Nanobody Design Against Dynein Light Chain Roadblock

Target, dynein light chain roadblock: MRDLPDNKAEVEETLKRIQSHKGVIGTMVVNAEGIPIRTTLDNSTTVQYAGLLHQLTMKARSTVRDIDPQNDLTFLRIRSKKHEIMVAPDKEYLLIVIQNPCE

Starting nanobody, numbered sequentially like the target: QVQLQESGGGLVQAGGSLRLSCAASGRISSDTTMGWFRQAPGKEREFVAAVSVGSGTTYNADSVKGRFTISRDNAKNTVSLQMNSLKPEDTAVYYCAAQRINKSTGEVFTYWGQGTQVTVSS

The two are predicted to dock like this:
């Protein structure tokens, strides 16, 4: 976030709106290197999730491009027994939302 | 403020082992996570391993799972990375990192060491 002073308020307001929705457990923003820069989750969960989800997203992006080089990943959704995790690439960042699967 | 100093880098043959250490100065609280990232020439910096100061829980990247072990010595305020079965693709500058969260703003602050070179020859 320190590297985004010109749109800090817009990003922060967006995260607050998302976090206020029923069923949202947490949100985070991760940079291109997989380093978390914003989070509503505790430290250990943030580190674990940022690393794992960054690696998975990079592989998904690679898969989409290998199937069609003219394409690119825009959204990744992972539904499991306990959670739904959504990853949206935005420029050089990943916006990550963790929520209940029933919404 | 946290200052981090890495040590233990160097040249090692493939299949060999190396142990990196990172000494932290300044305040380290139980909600801090410490760990290692690496950057090979021409590539993006990537996560290697981390340990939560409070819980002691460790995390490893898939590429090093089973070969690298992160550990922490509370008495010396250090984090170590034991690297076994080294491969030429492990060649990189290894950076120690410490992460803290500002609970009021959600900002994550990451403090970096200067980096230490690890070179694995065949």
């Amino acid at each position: 976030m320190r590297d985004l002073p010109d749109n800090k308020a817009e990003v922060e307001e967006t995260l607050k709106r998302i976090q206020s929705h029923k069923g949202v457990i947490g949100t985070m923003v991760v940079n291109a290197e997989g380093i978390p820069i914003r989070t509503t989750l505790d430290n250990s969960t943030t580190v674990q999730y940022a690393g794992l989800l960054h690696q998975l997203t990079m592989k998904a992006r690679s898969t989409v491009r290998d199937i069609d080089p003219q394409n690119d990943l825009t959204f990744l959704r992972i539904r499991s027994k306990k959670h739904e995790i959504m990853v949206a690439p935005d420029k050089e960042y990943l916006l990550i939302v963790i929520q209940n699967p029933c919404e | 403020q946290v200052q981090l100093q890495e040590s233990g880098g160097g040249l090692v043959q493939a299949g060999g082992s190396l142990r990196l250490s990172c000494a932290a100065s300044g305040r380290i609280s139980s909600d801090t996570t410490m760990g290692w990232f690496r950057q090979a020439p021409g590539k993006e910096r990537e996560f290697v391993a981390a340990v939560s100061v409070g819980s002691g829980t460790t995390y490893n990247a898939d590429s090093v799972k089973g070969r690298f072990t992160i550990s922490r010595d509370n008495a010396k305020n250090t984090v170590s990375l034991q690297m076994n079965s080294l491969k030429p693709e492990d060649t990189a500058v290894y950076y120690c990192a410490a992460q803290r969260i500002n609970k009021s703003t959600g900002e994550v602050f990451t403090y970096w060491g200067q980096g230490t070179q690890v070179t694995v020859s065949s």

All structures and outcomes here were computed rather than measured, with each edit's effect inferred from a predicted complex.

1. T33G and R100N were expected to hurt binding. In CDR1, Thr33 had hydrogen-bonded to the target's Asn43 and packed against Val47, which glycine has no side chain to do. Arg100 in CDR3 had only grazed the target. The variant could not be placed reliably, so the starting design remained the running best.

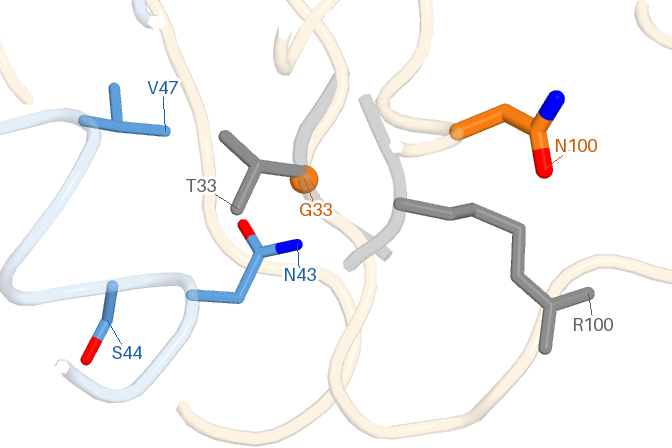
T33G and R100N overlaid on the earlier pose near target Asn43, Ser44 and Val47, with old side chains gray, new ones orange and target residues blue. Throughout, dashed lines are the polar contacts of just the one model drawn; some don't hold up in repeat predictions, and the text doesn't count them.

2. D31Y, G106Y, V108M and F109P were expected to hurt badly and were dropped. CDR3's Gly106 and Val108 had paired backbone to backbone with the target's strand at Thr39 and Ile37. Bulkier side chains or a neighboring proline might disturb that pairing, but no dependable model emerged to show it.

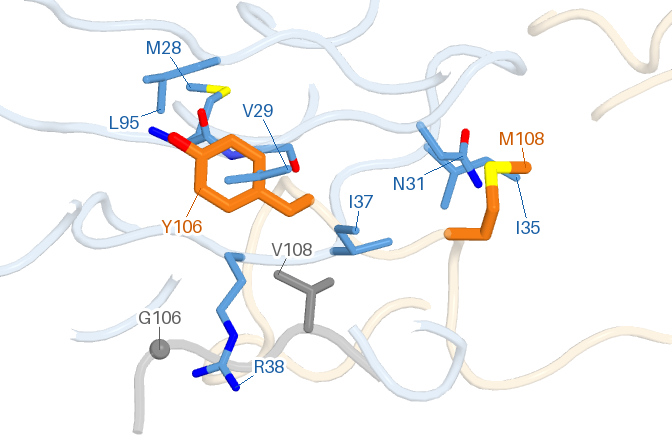
G106Y and V108M overlaid on the earlier pose near target Ile35, Ile37 and Arg38.

3. The next step, S52T, I101L, G106W and T110E, was also expected to hurt greatly and was discarded. Ile101 had rested against the target's Thr39, Asp42 and Asn43, whereas Ser52 and Thr110 were peripheral. Reshaping both 101 and 106 may have unsettled CDR3, though the variant's position was uncertain.

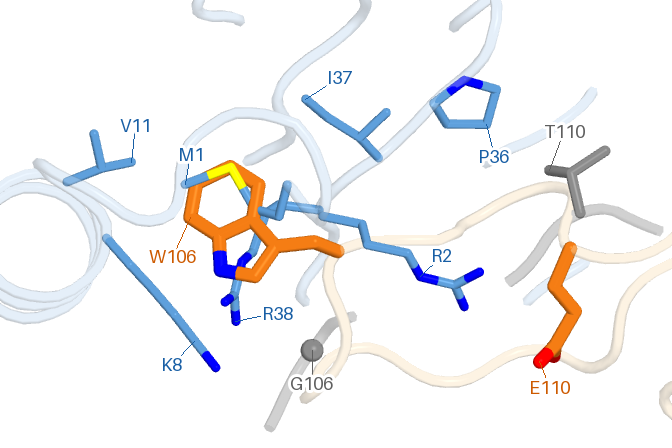
G106W and T110E overlaid on the earlier pose near target Lys8, Pro36 and Arg38.

4. Y59F, I101L and G106M together were expected to hurt severely, leaving the running best unchanged. They removed a hydroxyl from CDR2 beside the target's Ser44 and Gln48, moved a side-chain branch at 101 and enlarged 106. No trustworthy pose showed which mattered.

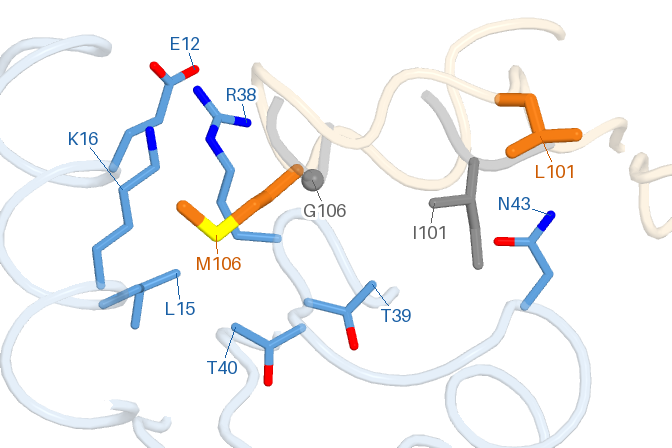
G106M and I101L with target Glu12, Leu15, Lys16, Thr39 and Asn43.

5. Q99Y, I101L, K103R and T105S were set aside, being expected to hurt considerably. Gln99 had packed on the target's Pro36 and made a backbone hydrogen bond to Asn43, while Thr105 made one to Arg38. The new contacts were unresolved, but I101L was common to this step and the previous two.

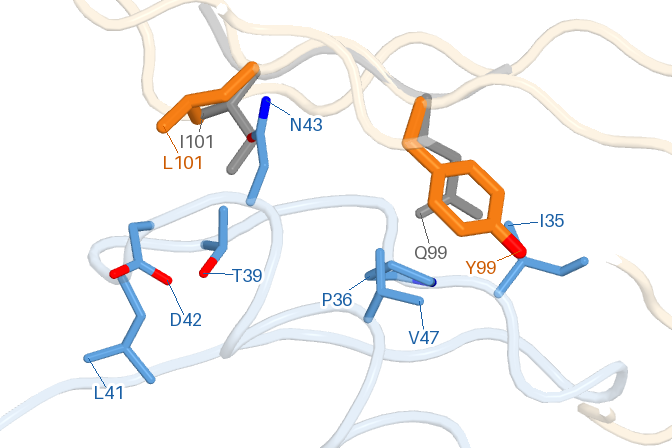
I101L and Q99Y with target Pro36, Thr39, Asp42, Asn43 and Val47.

6. Y59F and G106M were expected to help, giving a new running best. Met106 kept the backbone bond to the target's Thr39 and added packing against Glu12, Leu15, Lys16, Thr39 and Thr40. Its flexible side chain plausibly filled space between helix and strand that glycine left empty. Phe59 retained Ser44 but lost Gln48, and framework Arg45 lost its salt bridge to target Glu33. Since step 4 differed only by I101L, leucine was the liability in that background.

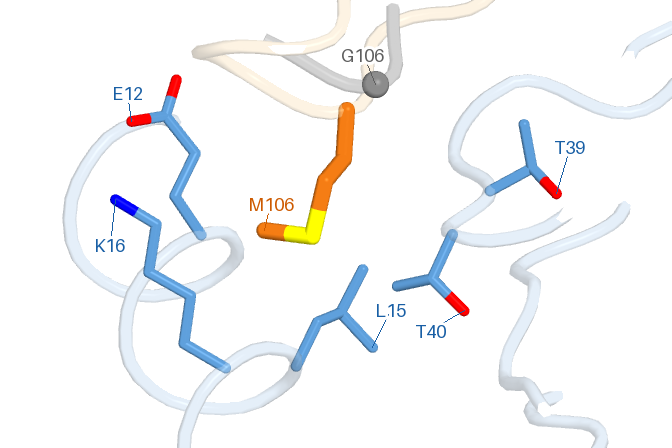
G106M with target Glu12, Leu15, Lys16, Thr39 and Thr40.

7. T33V, S55D, T57S and Q99N were expected to help further and were carried forward. Thr33 had by then only brushed the target's Asn43, Ser44 and Val47; valine, similar in shape but nonpolar, packed against all three. Asn99 added a second hydrogen bond to Asn43, and the binder's Arg45 regained its salt bridge. Positions 55 and 57 made little or no contact, suggesting that the gain lay around Asn43.

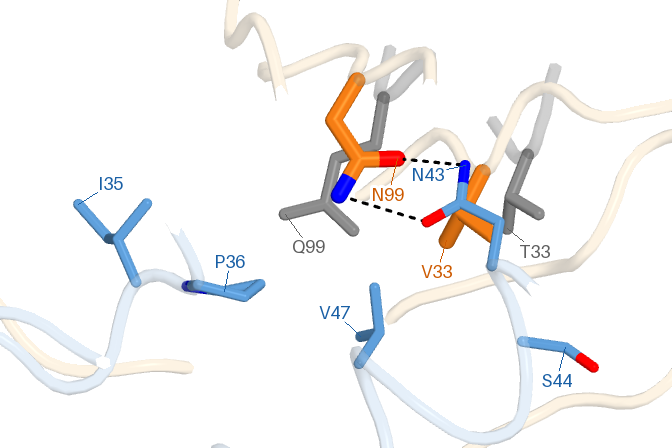
Q99N and T33V with target Pro36, Asn43, Ser44 and Val47.

8. T105I with E107D was expected to hurt sharply and was not kept. Glu107 had formed a salt bridge with the target's Lys8 and packed against Arg38, while Thr105 made only light contact. Aspartate keeps the charge but may be too short to reach, although no reliable pose was available to check this.

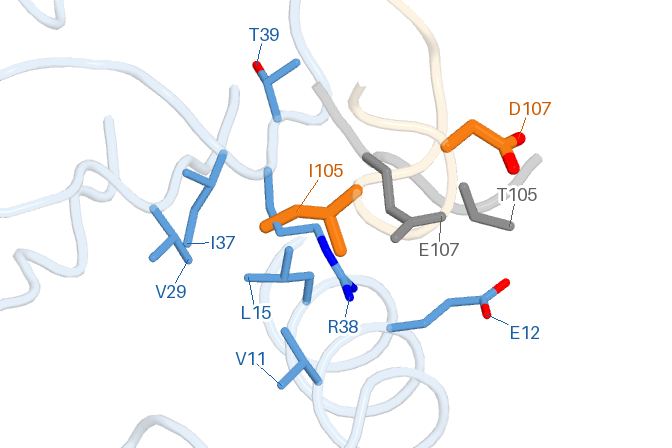
T105I and E107D overlaid on the earlier pose near target Glu12, Ile37 and Arg38.

9. S104E and T105L were expected to make little difference, and the running best stood. Both positions only skimmed the target's Glu12 before and after, which may explain their tolerance of a charge and a larger hydrophobic group. Met106 lost its packing on target Thr39 without evident net cost.

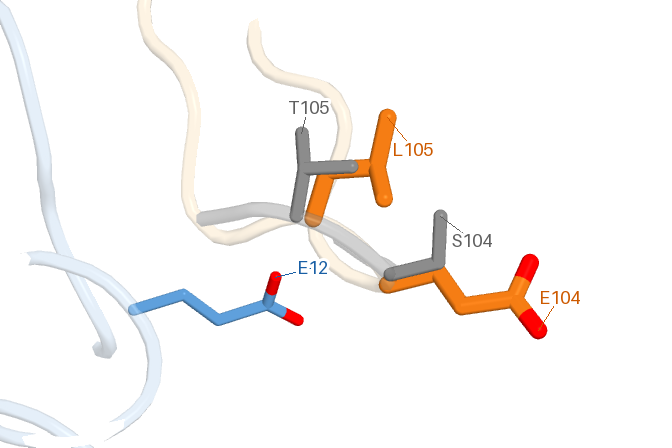
T105L and S104E beside target Glu12.

10. N99F, I101L and T110S were expected to help and became the running best. Phe99 gave up one hydrogen bond to the target's Asn43 but kept the backbone one and packed against Pro36 and Val47, a nonpolar pair suited to an aromatic ring. Leu101 added Asp42 to its contacts with Thr39 and Asn43, so the earlier cost of leucine apparently depended on context. Ser110 stayed peripheral. Framework Phe47 also gained packing on target Gly51, and Glu107 on Lys8.

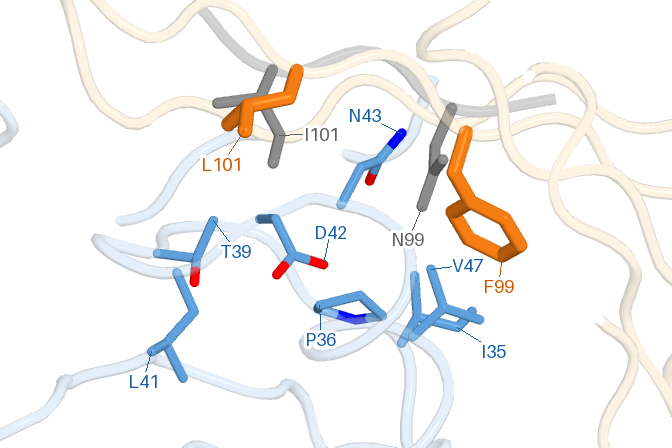
I101L and N99F with target Pro36, Thr39, Asp42, Asn43 and Val47.

11. F99L, S104P and T105I were expected to hurt substantially and were rejected. Leu99 kept the same partners as phenylalanine, but Phe47 lost the target's Gly51, and Met106 lost Glu12 and Leu15. The smaller side chain, or a proline stiffening CDR3, may have shifted the fit.

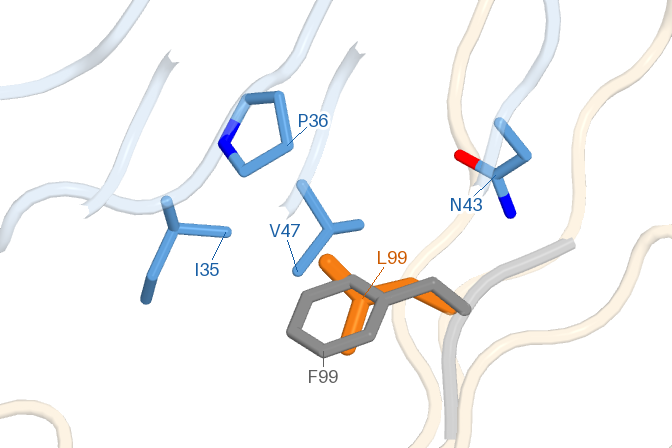
F99L with target Ile35, Pro36, Asn43 and Val47.

12. S52D, F59Y, M106G and V108G were expected to hurt heavily and went no further. The glycines removed both Met106's broad contact and Val108's packing along the target from Pro36 to Thr39. They probably also loosened the backbone pairing, though the complex could not be modeled with confidence.

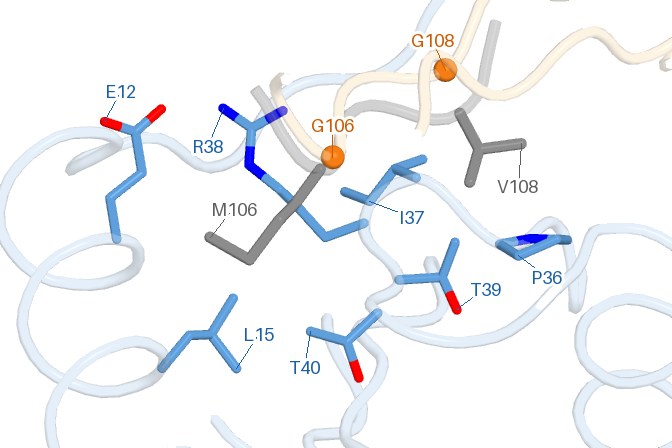
M106G and V108G with target Glu12, Leu15 and Pro36 through Thr40.

13. The pair F59Y and S104G was expected to hurt, so the running best held. Phe59 had lain against the target's Val47 and Gln48, whereas tyrosine met Ser44 and Gln48, trading a nonpolar partner for a polar one. Gly104 lost a faint contact with Glu12 and may have made the loop more flexible. Either edit could have been responsible.

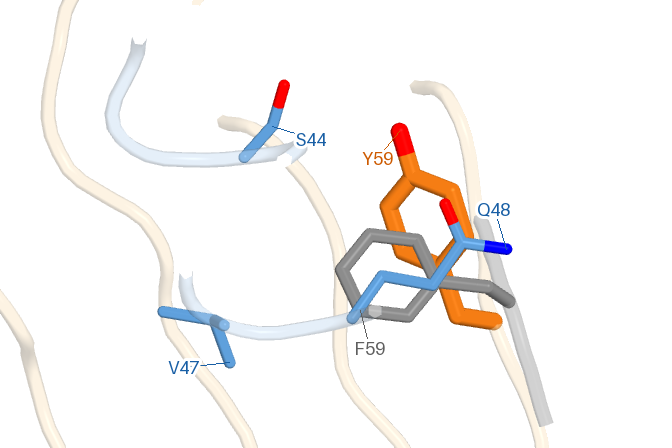
F59Y with target Ser44, Val47 and Gln48.

14. S52P and F99D, expected to hurt markedly, were not adopted. Aspartate replaced the ring packed on the target's Pro36 and Val47 with a charge that would be costly to bury there. Ser52 had made little contact, but proline could have distorted CDR2. Without a credible pose, both explanations remained tentative.

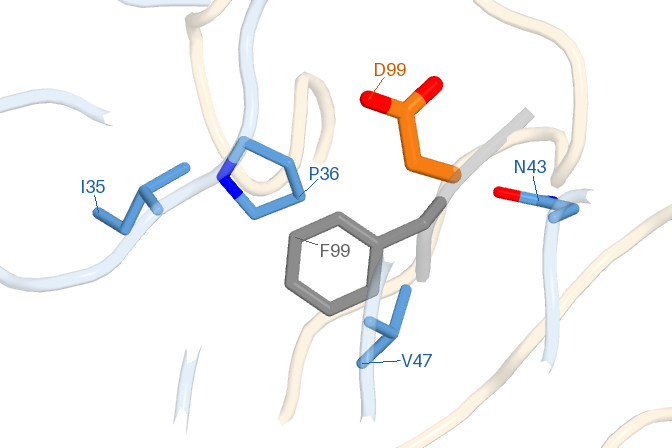
F99D overlaid on the earlier pose near target Pro36, Asn43 and Val47.

15. T32N, F99Y and F109V were expected to hurt a great deal and were left out. Tyr99 kept the target's Val47 and the backbone bond to Asn43 but lost Pro36, perhaps because its hydroxyl fitted poorly. Position 32 stayed marginal. Position 109 had no stable target contact either way, though its ring might have supported the loop.

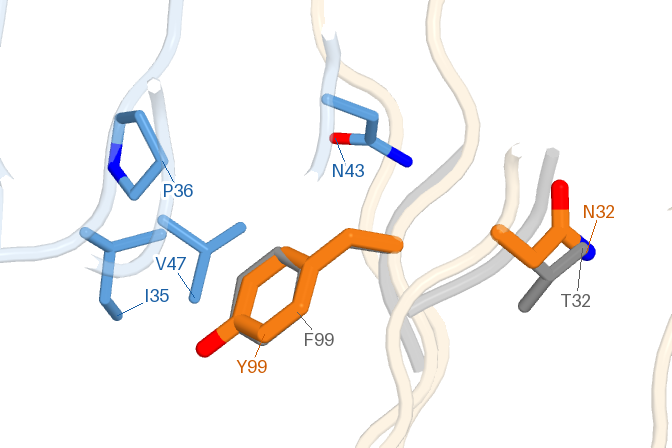
F99Y and T32N with target Pro36, Asn43 and Val47.

16. V33Q, S52G, S104P and S110T were expected to hurt and were not retained. Gln33 met the same target residues as valine, and Thr110 gained packing on Ile35. However, positions 52 and 104 lost their faint contacts, and Val108 no longer packed against target Arg38. These modest changes did not identify a single cause.

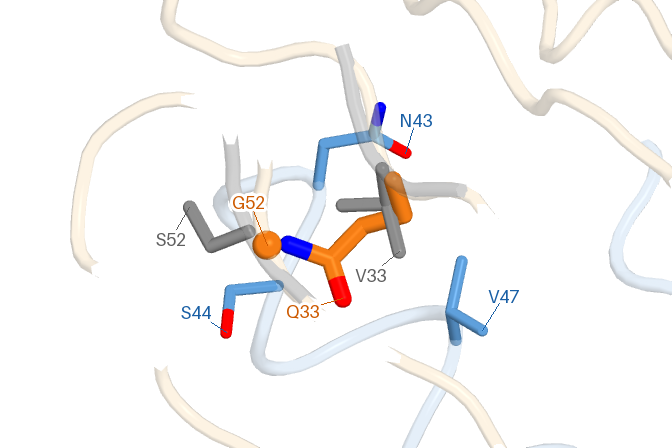
V33Q and S52G with target Asn43, Ser44 and Val47.

The best design overall came from step 10 and carried T33V, S55D, T57S, Y59F, Q99F, I101L, G106M and T110S. It was predicted to bind far better than the starting design, with moderate confidence in its interface.

Final nanobody: QVQLQESGGGLVQAGGSLRLSCAASGRISSDTVMGWFRQAPGKEREFVAAVSVGDGSTFNADSVKGRFTISRDNAKNTVSLQMNSLKPEDTAVYYCAAFRLNKSTMEVFSYWGQGTQVTVSS

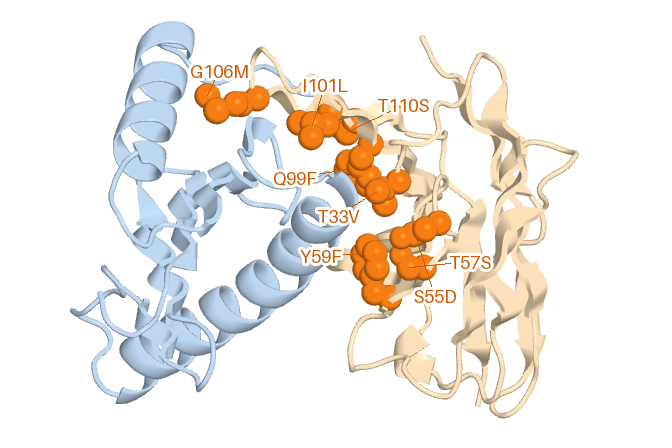
The final complex, with the target pale blue, the binder pale orange and side chains differing from the start as orange spheres.

The predictions favored a CDR3 whose backbone paired with the target's Ile37 and Thr39, with valine at binder position 108 covering that strand, methionine at 106 reaching toward Leu15, and glutamate at 107 bridging to Lys8 and Arg38. Around the target's Pro36, Asn43 and Val47, they favored nonpolar side chains: valine at 33 and phenylalanine at 59 and 99, with the backbones of 31 and 99 bonding to Asn43. Leucine at 101 suited only the later background. In the framework, Phe37 and Trp112 covered target Ile35, Arg45 paired with Glu33, and Phe47 met Gly51 and Gln55.

The predictions disfavored variants with glycine at 33 or 108, aromatic rings at 106, a shorter acid at 107, aspartate, tyrosine or leucine at 99, or new prolines in the binding loops. Because these edits came in groups, their individual costs remained uncertain.